# Reshaping a minibinder against a CST complex subunit

The surface this minibinder covers has two parts: a helix lined with small and oily side chains, and a neighboring patch of strands and loops dotted with arginines. It belongs to a telomere-capping CST complex subunit from Chloropicon roscoffensis, possibly just one domain of that protein.

Target sequence: MSIKHGEPRSVREVVCARSEDEVAQVGTRACALGDSVRIVGRLKTVLSVESVVLEDEGSEVEVDVSLSNPCRFKQGRQYQFIGELEDRRNSLGGGGAADATPILVARIARDVTGLDMALYRAGLKAQERCLREIEERSSGGR

Starting binder, 73 residues in three helices: GMTAEEIFEELISEAKSIFNSYKSKGFSDKEAKLVALFAVQNLIIERFIEEGIPLEAKLDDIAYNKLKKALSQ

Predicted starting complex, target first:
């Protein structure tokens, strides 16, 4: 695959991100904090010049857009964000230790309005299934 | 620069390569088609935005149908 940055993930996977230690112990393809990911969804809310909320299939994630050009994000349009998953509590410096609250710190933001989202979602799921099966074959010594 | 049609023709060739790769690994036609289309959607985003071609252009409908049809073979 010739994707330059970030593994494609769903918004749901991103909001369920775990620490690297938890992912390593579980041995799954779950998202880990610190991962580089790309997501696609509908921009639900512009929270500020530095922060937006992206939504897909009922899941929402906050995206830090402070590295992007301000004033170009439009509610209701579709965006791709590529960046790293961080714990919002660590980013704000005052978080408790109970639960991670993942945010995406975007390095790249693209207006992808017009993308066939149903086809995109189906492809994302198919890729995840196929990659998991390939990994299982490697673990089985084949 | 390349036109949207030239970009789509290049990506169709890559999609067929991805499809054949997954088929050779034993995945079904349906799975291989979906993965190939997914990879191409991601490349279209990168190529069209890098080339200044908006995704909203109705060329996407015609090119998408060509791509889907090419992968149905």

None of these binders was made or assayed, so structures and outcomes alike are computed. Each mutant is built on, and compared with, the best design so far, called the working design.

## K25R/F38V/E56A/K68F

Problem: What does K25R/F38V/E56A/K68F, spread along the binder, do?

Solution: It ranks far worse. In helix 2, binder Phe38 lies against target Pro8, Tyr120, Gly123, Leu124 and Gln127, and the smaller valine loses Pro8 and Gln127. E56A and K68F also erase salt bridges to target Arg77 and Asp116, while K25R preserves its contacts.

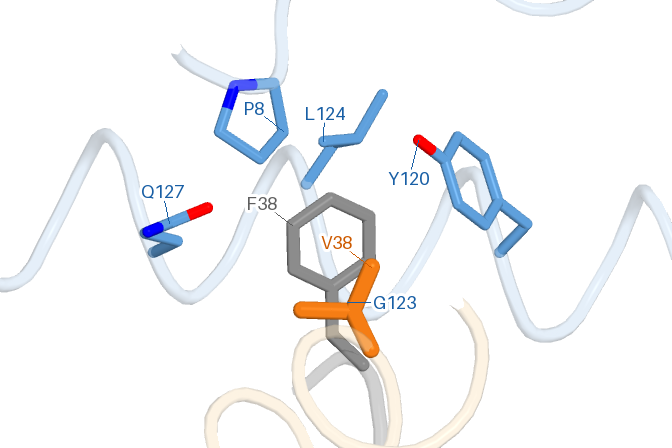
F38V beside target Pro8, Tyr120 and Gln127, with the old side chain gray, the new one orange and target residues blue. These views use one predicted model apiece and draw its polar contacts as dashes; a bond that most other predictions lack is treated as absent in the text.

## E46D/D61N/I62E/Y64M

Problem: How does E46D/D61N/I62E/Y64M, in helices 2 and 3, fare?

Solution: It ranks better and becomes the working design. Binder Glu46 pairs with target Arg38, whereas the shorter aspartate pairs with both Arg38 and Arg110, plausibly suiting this positive patch better. Y64M gives up packing against target Asp116, and the other two positions make no steady contact. No single change can be credited.

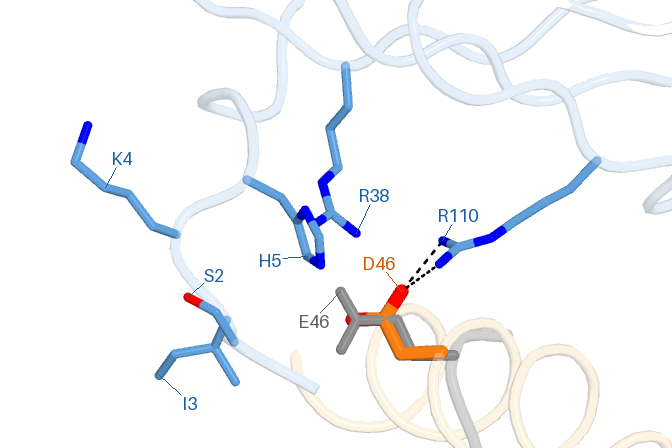
E46D with target His5, Arg38 and Arg110.

## K25E/E31Y/V35Q/F38I

Problem: What follows from K25E/E31Y/V35Q/F38I, mostly in helix 2?

Solution: Predicted binding is far worse, and the mutant cannot be placed reliably. In the working design, Val35 and Phe38 rest on the target helix around Gln127. A polar amide and a missing ring may spoil that fit.

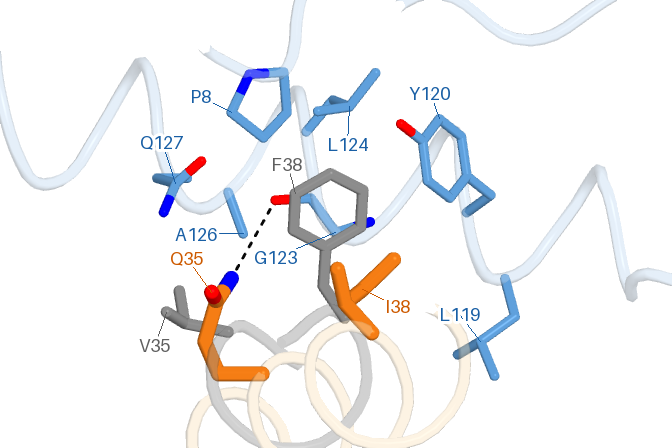
F38I and V35Q near target Tyr120, Ala126 and Gln127.

## Y22I/I45D/M64F

Problem: Does Y22I/I45D/M64F, one change per helix, help or hurt?

Solution: This mutant ranks worse. Binder Asp45 gains a salt bridge to target Arg110 but loses isoleucine's contacts with target Val112 and Leu115, perhaps a poor trade. Binder Ile22 only grazes target Cys130, where tyrosine sits snugly, although binder Phe64 settles against target Leu119.

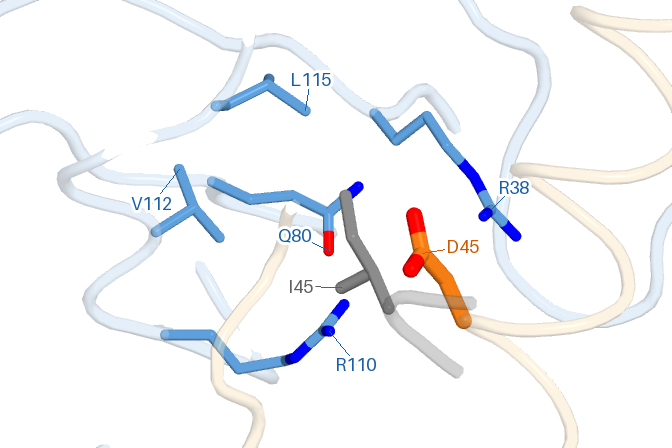
I45D among target Arg110, Val112 and Leu115.

## F27A/V35A/N42L/I49L

Problem: What comes of the alanines and leucines in F27A/V35A/N42L/I49L?

Solution: The mutant is predicted to bind far more weakly. From the binder's first loop, Phe27 covers target Cys130, Glu133 and Ile134, but alanine reaches only Cys130. V35A loses target Ala126, and N42L swaps a hydrogen bond to target Arg38 for packing. Thinner coverage of the target helix probably contributes.

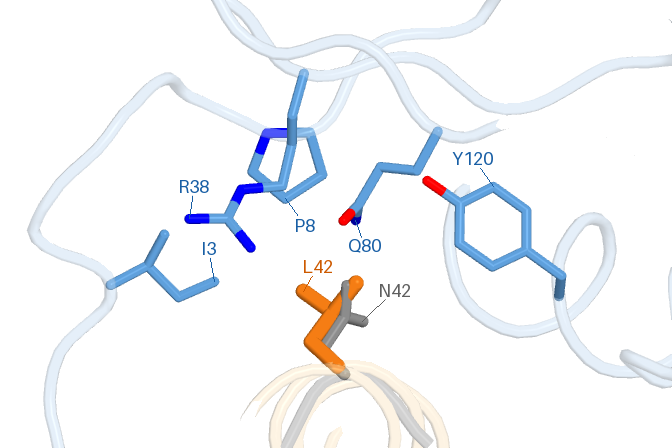
N42L beside target Ile3, Pro8 and Arg38.

## L34I/F38I/A57R

Problem: L34I/F38I/A57R puts isoleucines in helix 2 and arginine in the following loop. Where does it rank?

Solution: Far worse. Binder Ile38 retains only target Tyr120 and Gly123, binder Ile34 loosens against target Ala126, and the binder shifts. A new salt bridge from binder Arg57 to target Asp111 apparently cannot compensate, and that arginine also lies near the like-charged target Arg77.

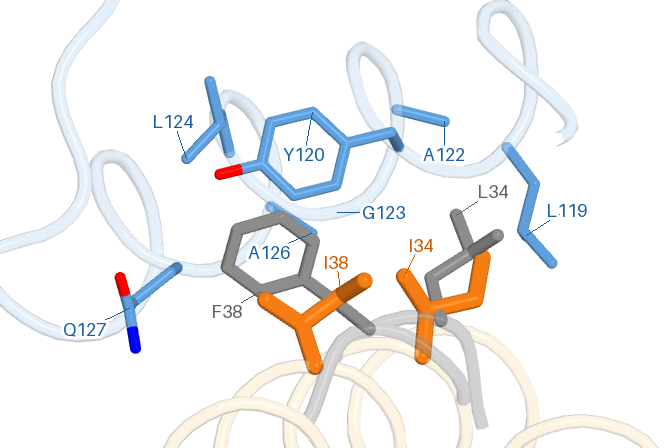
F38I and L34I along target Tyr120, Gly123 and Ala126.

## F38M/Q41V/I45Y/D46Q

Problem: How does helix 2 take F38M/Q41V/I45Y/D46Q?

Solution: The design ranks far worse, with no trustworthy bound arrangement. The binder gives up its Phe38 ring and Asp46 charge. Valine's side chain also cannot replace the hydrogen bonds from binder Gln41 to the backbone of target Asp116 and Tyr120.

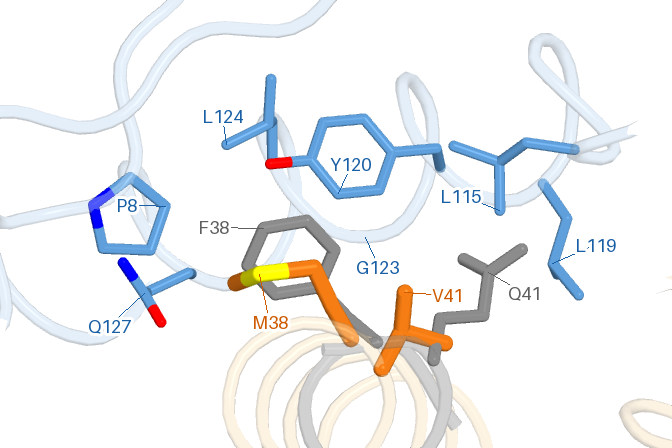
F38M and Q41V near target Leu115, Leu119 and Tyr120.

## F27Y/F38L/D46N

Problem: What do the chemically modest swaps of F27Y/F38L/D46N bring?

Solution: Predicted binding is much weaker, and the binder moves. Its Leu38 misses target Pro8, and its Asn46 offers target Arg38 a hydrogen bond in place of the earlier salt bridges. These losses seem to outweigh a new hydrogen bond from binder Tyr27 to the backbone of target Cys130.

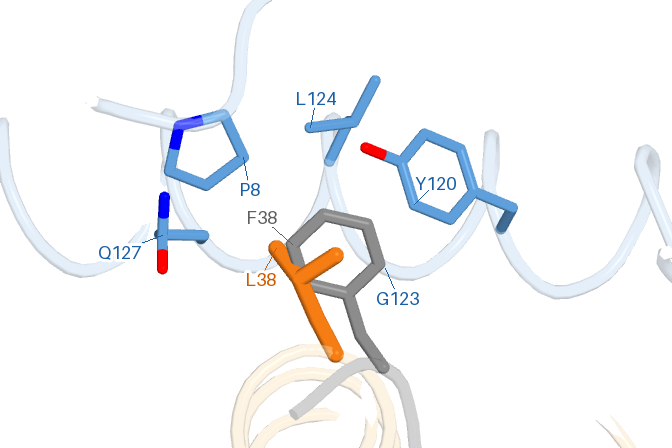
F38L with target Pro8, Tyr120 and Leu124.

## F27M/E31Q/D46S/E50N

Problem: What if F27M/E31Q/D46S/E50N neutralizes three helix 2 acids and replaces a loop ring?

Solution: The mutant ranks far worse, and its position on the target is uncertain. Serine cannot reproduce the salt bridges from binder Asp46 to target Arg38 and Arg110. Flexible methionine may also cover target Cys130 and Ile134 less well than phenylalanine.

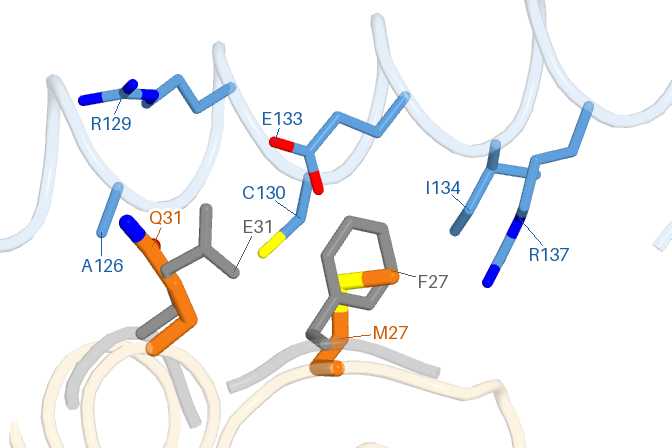
F27M and E31Q near target Arg129, Cys130 and Ile134.

## K25R/Q41E/L55F/A57L

Problem: How does K25R/Q41E/L55F/A57L, with its bulkier second loop, compare?

Solution: It is predicted to bind far worse. Binder Glu41 loses glutamine's hydrogen bonds to the backbone of target Asp116 and Tyr120, and its charge may be unwelcome among the nearby leucines. L55F moves from target Val112 to Arg110, while binder Ile45 loses target Val112 and Leu115.

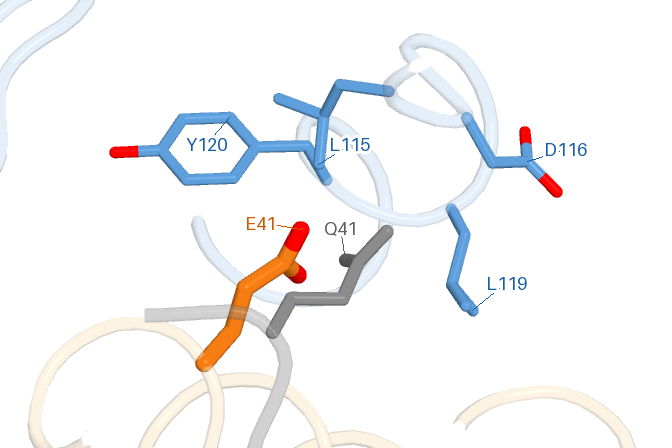
Q41E beside target Leu115, Asp116 and Tyr120.

## V35L/F38L/I45D/I49D

Problem: What happens when V35L/F38L/I45D/I49D lines helix 2 with leucines and aspartates?

Solution: The result ranks far worse, and no dependable complex emerges. Acids might seem suited to target Arg110, but binder Ile45 and Ile49 already lean against it, probably along its carbon stem. Removing them together with the Phe38 ring likely strips away too much nonpolar surface.

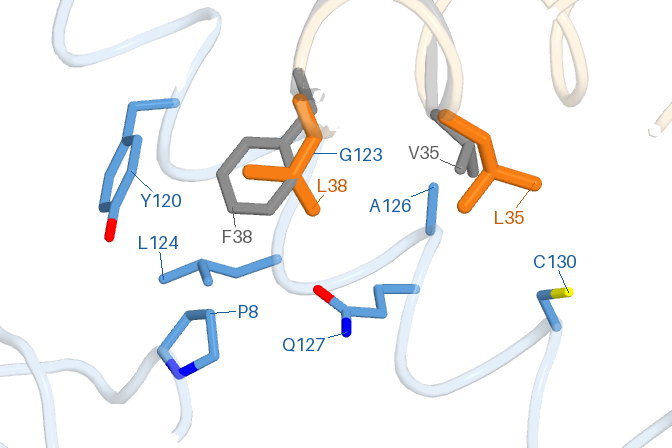
F38L and V35L near target Tyr120, Ala126 and Gln127.

## F27Q/N42Y/D46W

Problem: F27Q/N42Y/D46W removes an aromatic from the first loop and adds two to helix 2. What results?

Solution: Predicted binding is far worse, with no clear placement. Binder Asn42 and Asp46 both make polar contacts with target Arg38, which bulky rings may crowd. Glutamine is also a less oily partner for target Ile134.

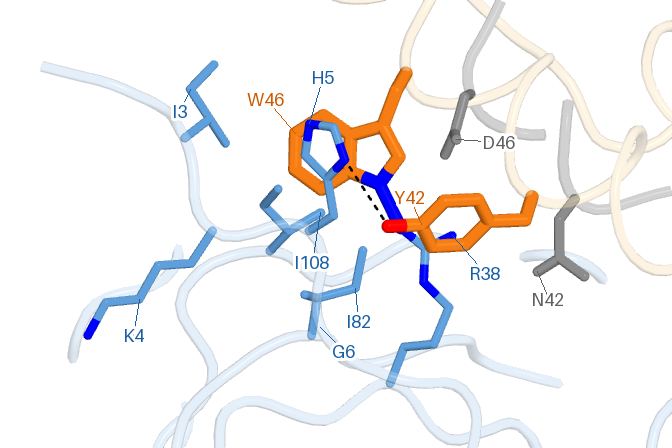
D46W and N42Y around target Ile3, His5 and Arg38.

## V35F/N42T/D46A/M64H

Problem: Where does V35F/N42T/D46A/M64H, in helices 2 and 3, land?

Solution: It ranks far worse and cannot be positioned with confidence. Phenylalanine may be too large for the spot binder Val35 fills beside target Ala126 and Gln127, and D46A leaves the target's arginines without their acidic partner.

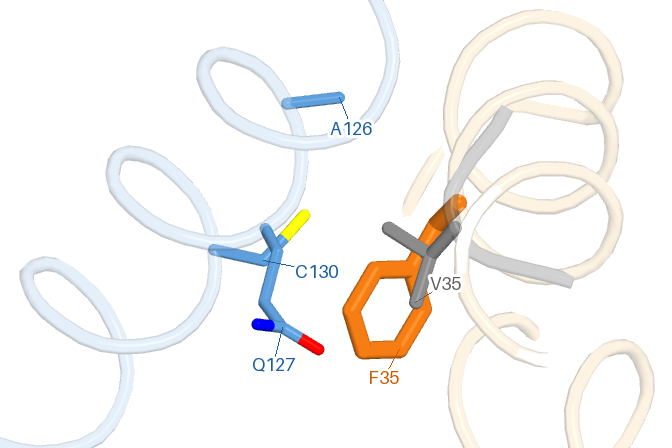
V35F laid onto the working design's pose, beside target Ala126, Gln127 and Cys130.

## L11G/E50D/K66R

Problem: Does L11G/E50D/K66R, touching all three helices, shift the ranking?

Solution: It is predicted to bind better and becomes the working design. Binder Asp50 forms a hydrogen bond with target His5, where glutamate has no lasting contact. Binder Tyr22 and Phe27 gain target Ile134 and Arg137 respectively, though binder Gln41 leaves target Leu115. The new bond may help, but binder Gly11 and Arg66 have no steady target contacts, so their part is unexplained.

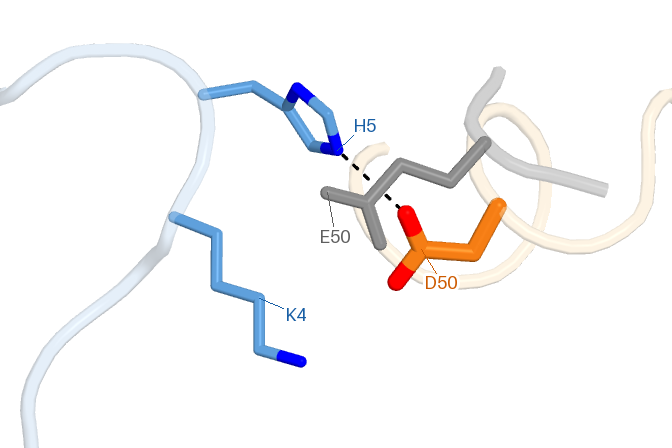
E50D beside target Lys4 and His5, with the old binder laid onto the new pose.

## F27L/I49D/L55D/A57N

Problem: What is the effect of F27L/I49D/L55D/A57N, mostly in the loops?

Solution: Predicted binding is far weaker. Binder Leu27 keeps target Cys130 but loses the ring's reach to target Glu133, Ile134 and Arg137. I49D trades packing against target His5 and Ile108 for a salt bridge to target Arg110, which L55D releases. Added charge again seems a poor substitute for packing.

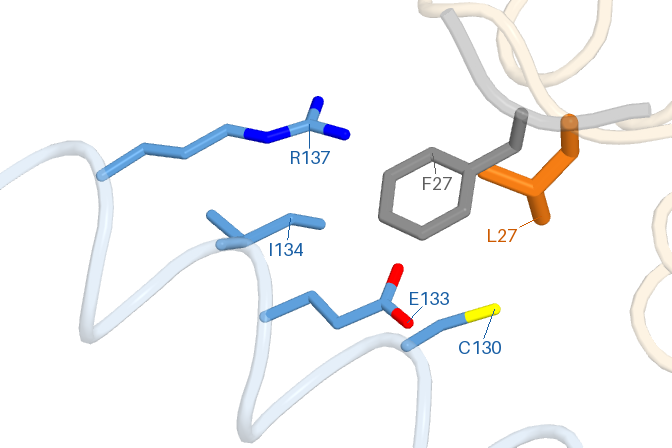
F27L with target Cys130, Glu133, Ile134 and Arg137.

## F38N/I45D/L55T/A57Y

Problem: How does the more polar helix 2 of F38N/I45D/L55T/A57Y perform?

Solution: This mutant ranks far worse. Binder Asn38 touches only target Gly123, abandoning the rest of the ring's site, and binder Thr55 merely brushes target Arg110. New polar links from binder Asp45 to target Gln80 and Arg110 appear insufficient.

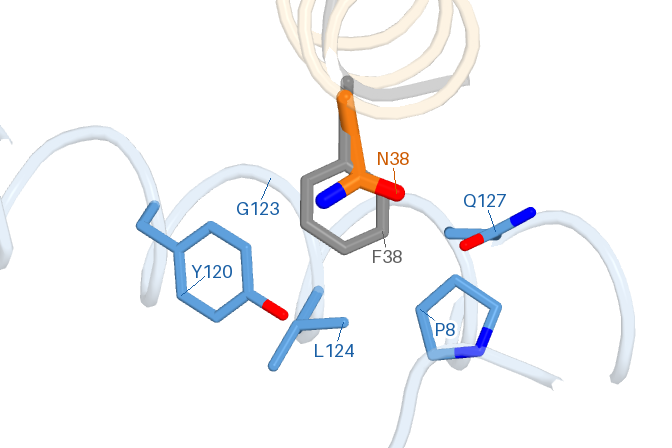
F38N among target Pro8, Tyr120, Gly123 and Leu124.

## K25M/I49Q/E56Q/N61L

Problem: What does shedding two charges in K25M/I49Q/E56Q/N61L do?

Solution: The mutant is predicted to bind worse. Binder Met25 keeps lysine's contacts with target Ile134 and Arg137, so the cause may lie elsewhere. E56Q and N61L lose hydrogen bonds to target Arg110 and Gly114 respectively, and I49Q leaves target His5 and Ile108 for Arg110.

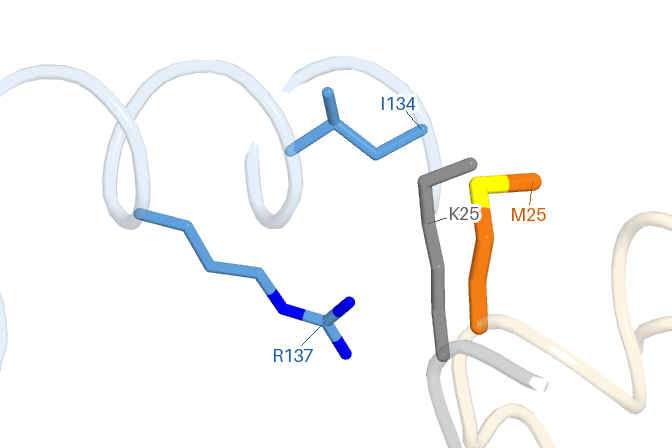
K25M beside target Ile134 and Arg137.

## The final design

The best design carries L11G/E46D/E50D/D61N/I62E/Y64M/K66R. It ranks better than the start, and its interface is predicted with confidence.

Final sequence: GMTAEEIFEEGISEAKSIFNSYKSKGFSDKEAKLVALFAVQNLIIDRFIDEGIPLEAKLDNEAMNRLKKALSQ

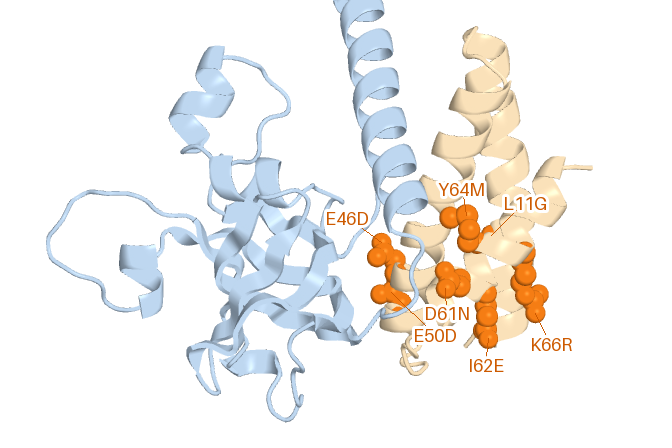
The final complex, with the target pale blue, the binder pale orange and side chains that differ from the start as orange spheres.

## What this target wants

The predictions favor aromatic rings against the target helix. Binder Phe38 lies over target Gly123, whose lack of a side chain probably leaves room for a ring that also reaches target Pro8. Binder Phe27 covers the stretch from target Cys130 to Arg137, supported by binder Tyr22, while the binder's nonpolar Leu34 and Val35 meet target Ala126.

Toward the target's strands and N-terminus, they favor short polar side chains: binder Asn42 and Asp46 at target Arg38, and binder Asp50 at target His5. Beside these, binder Ile45, Ile49 and Leu55 appear best left nonpolar.

They disfavor replacing the binder's Phe38, shrinking its Phe27, removing the charge at position 46, or adding acids at 41, 45 and 49. Every mutant combines several changes, so these preferences are inferred from patterns rather than isolated effects.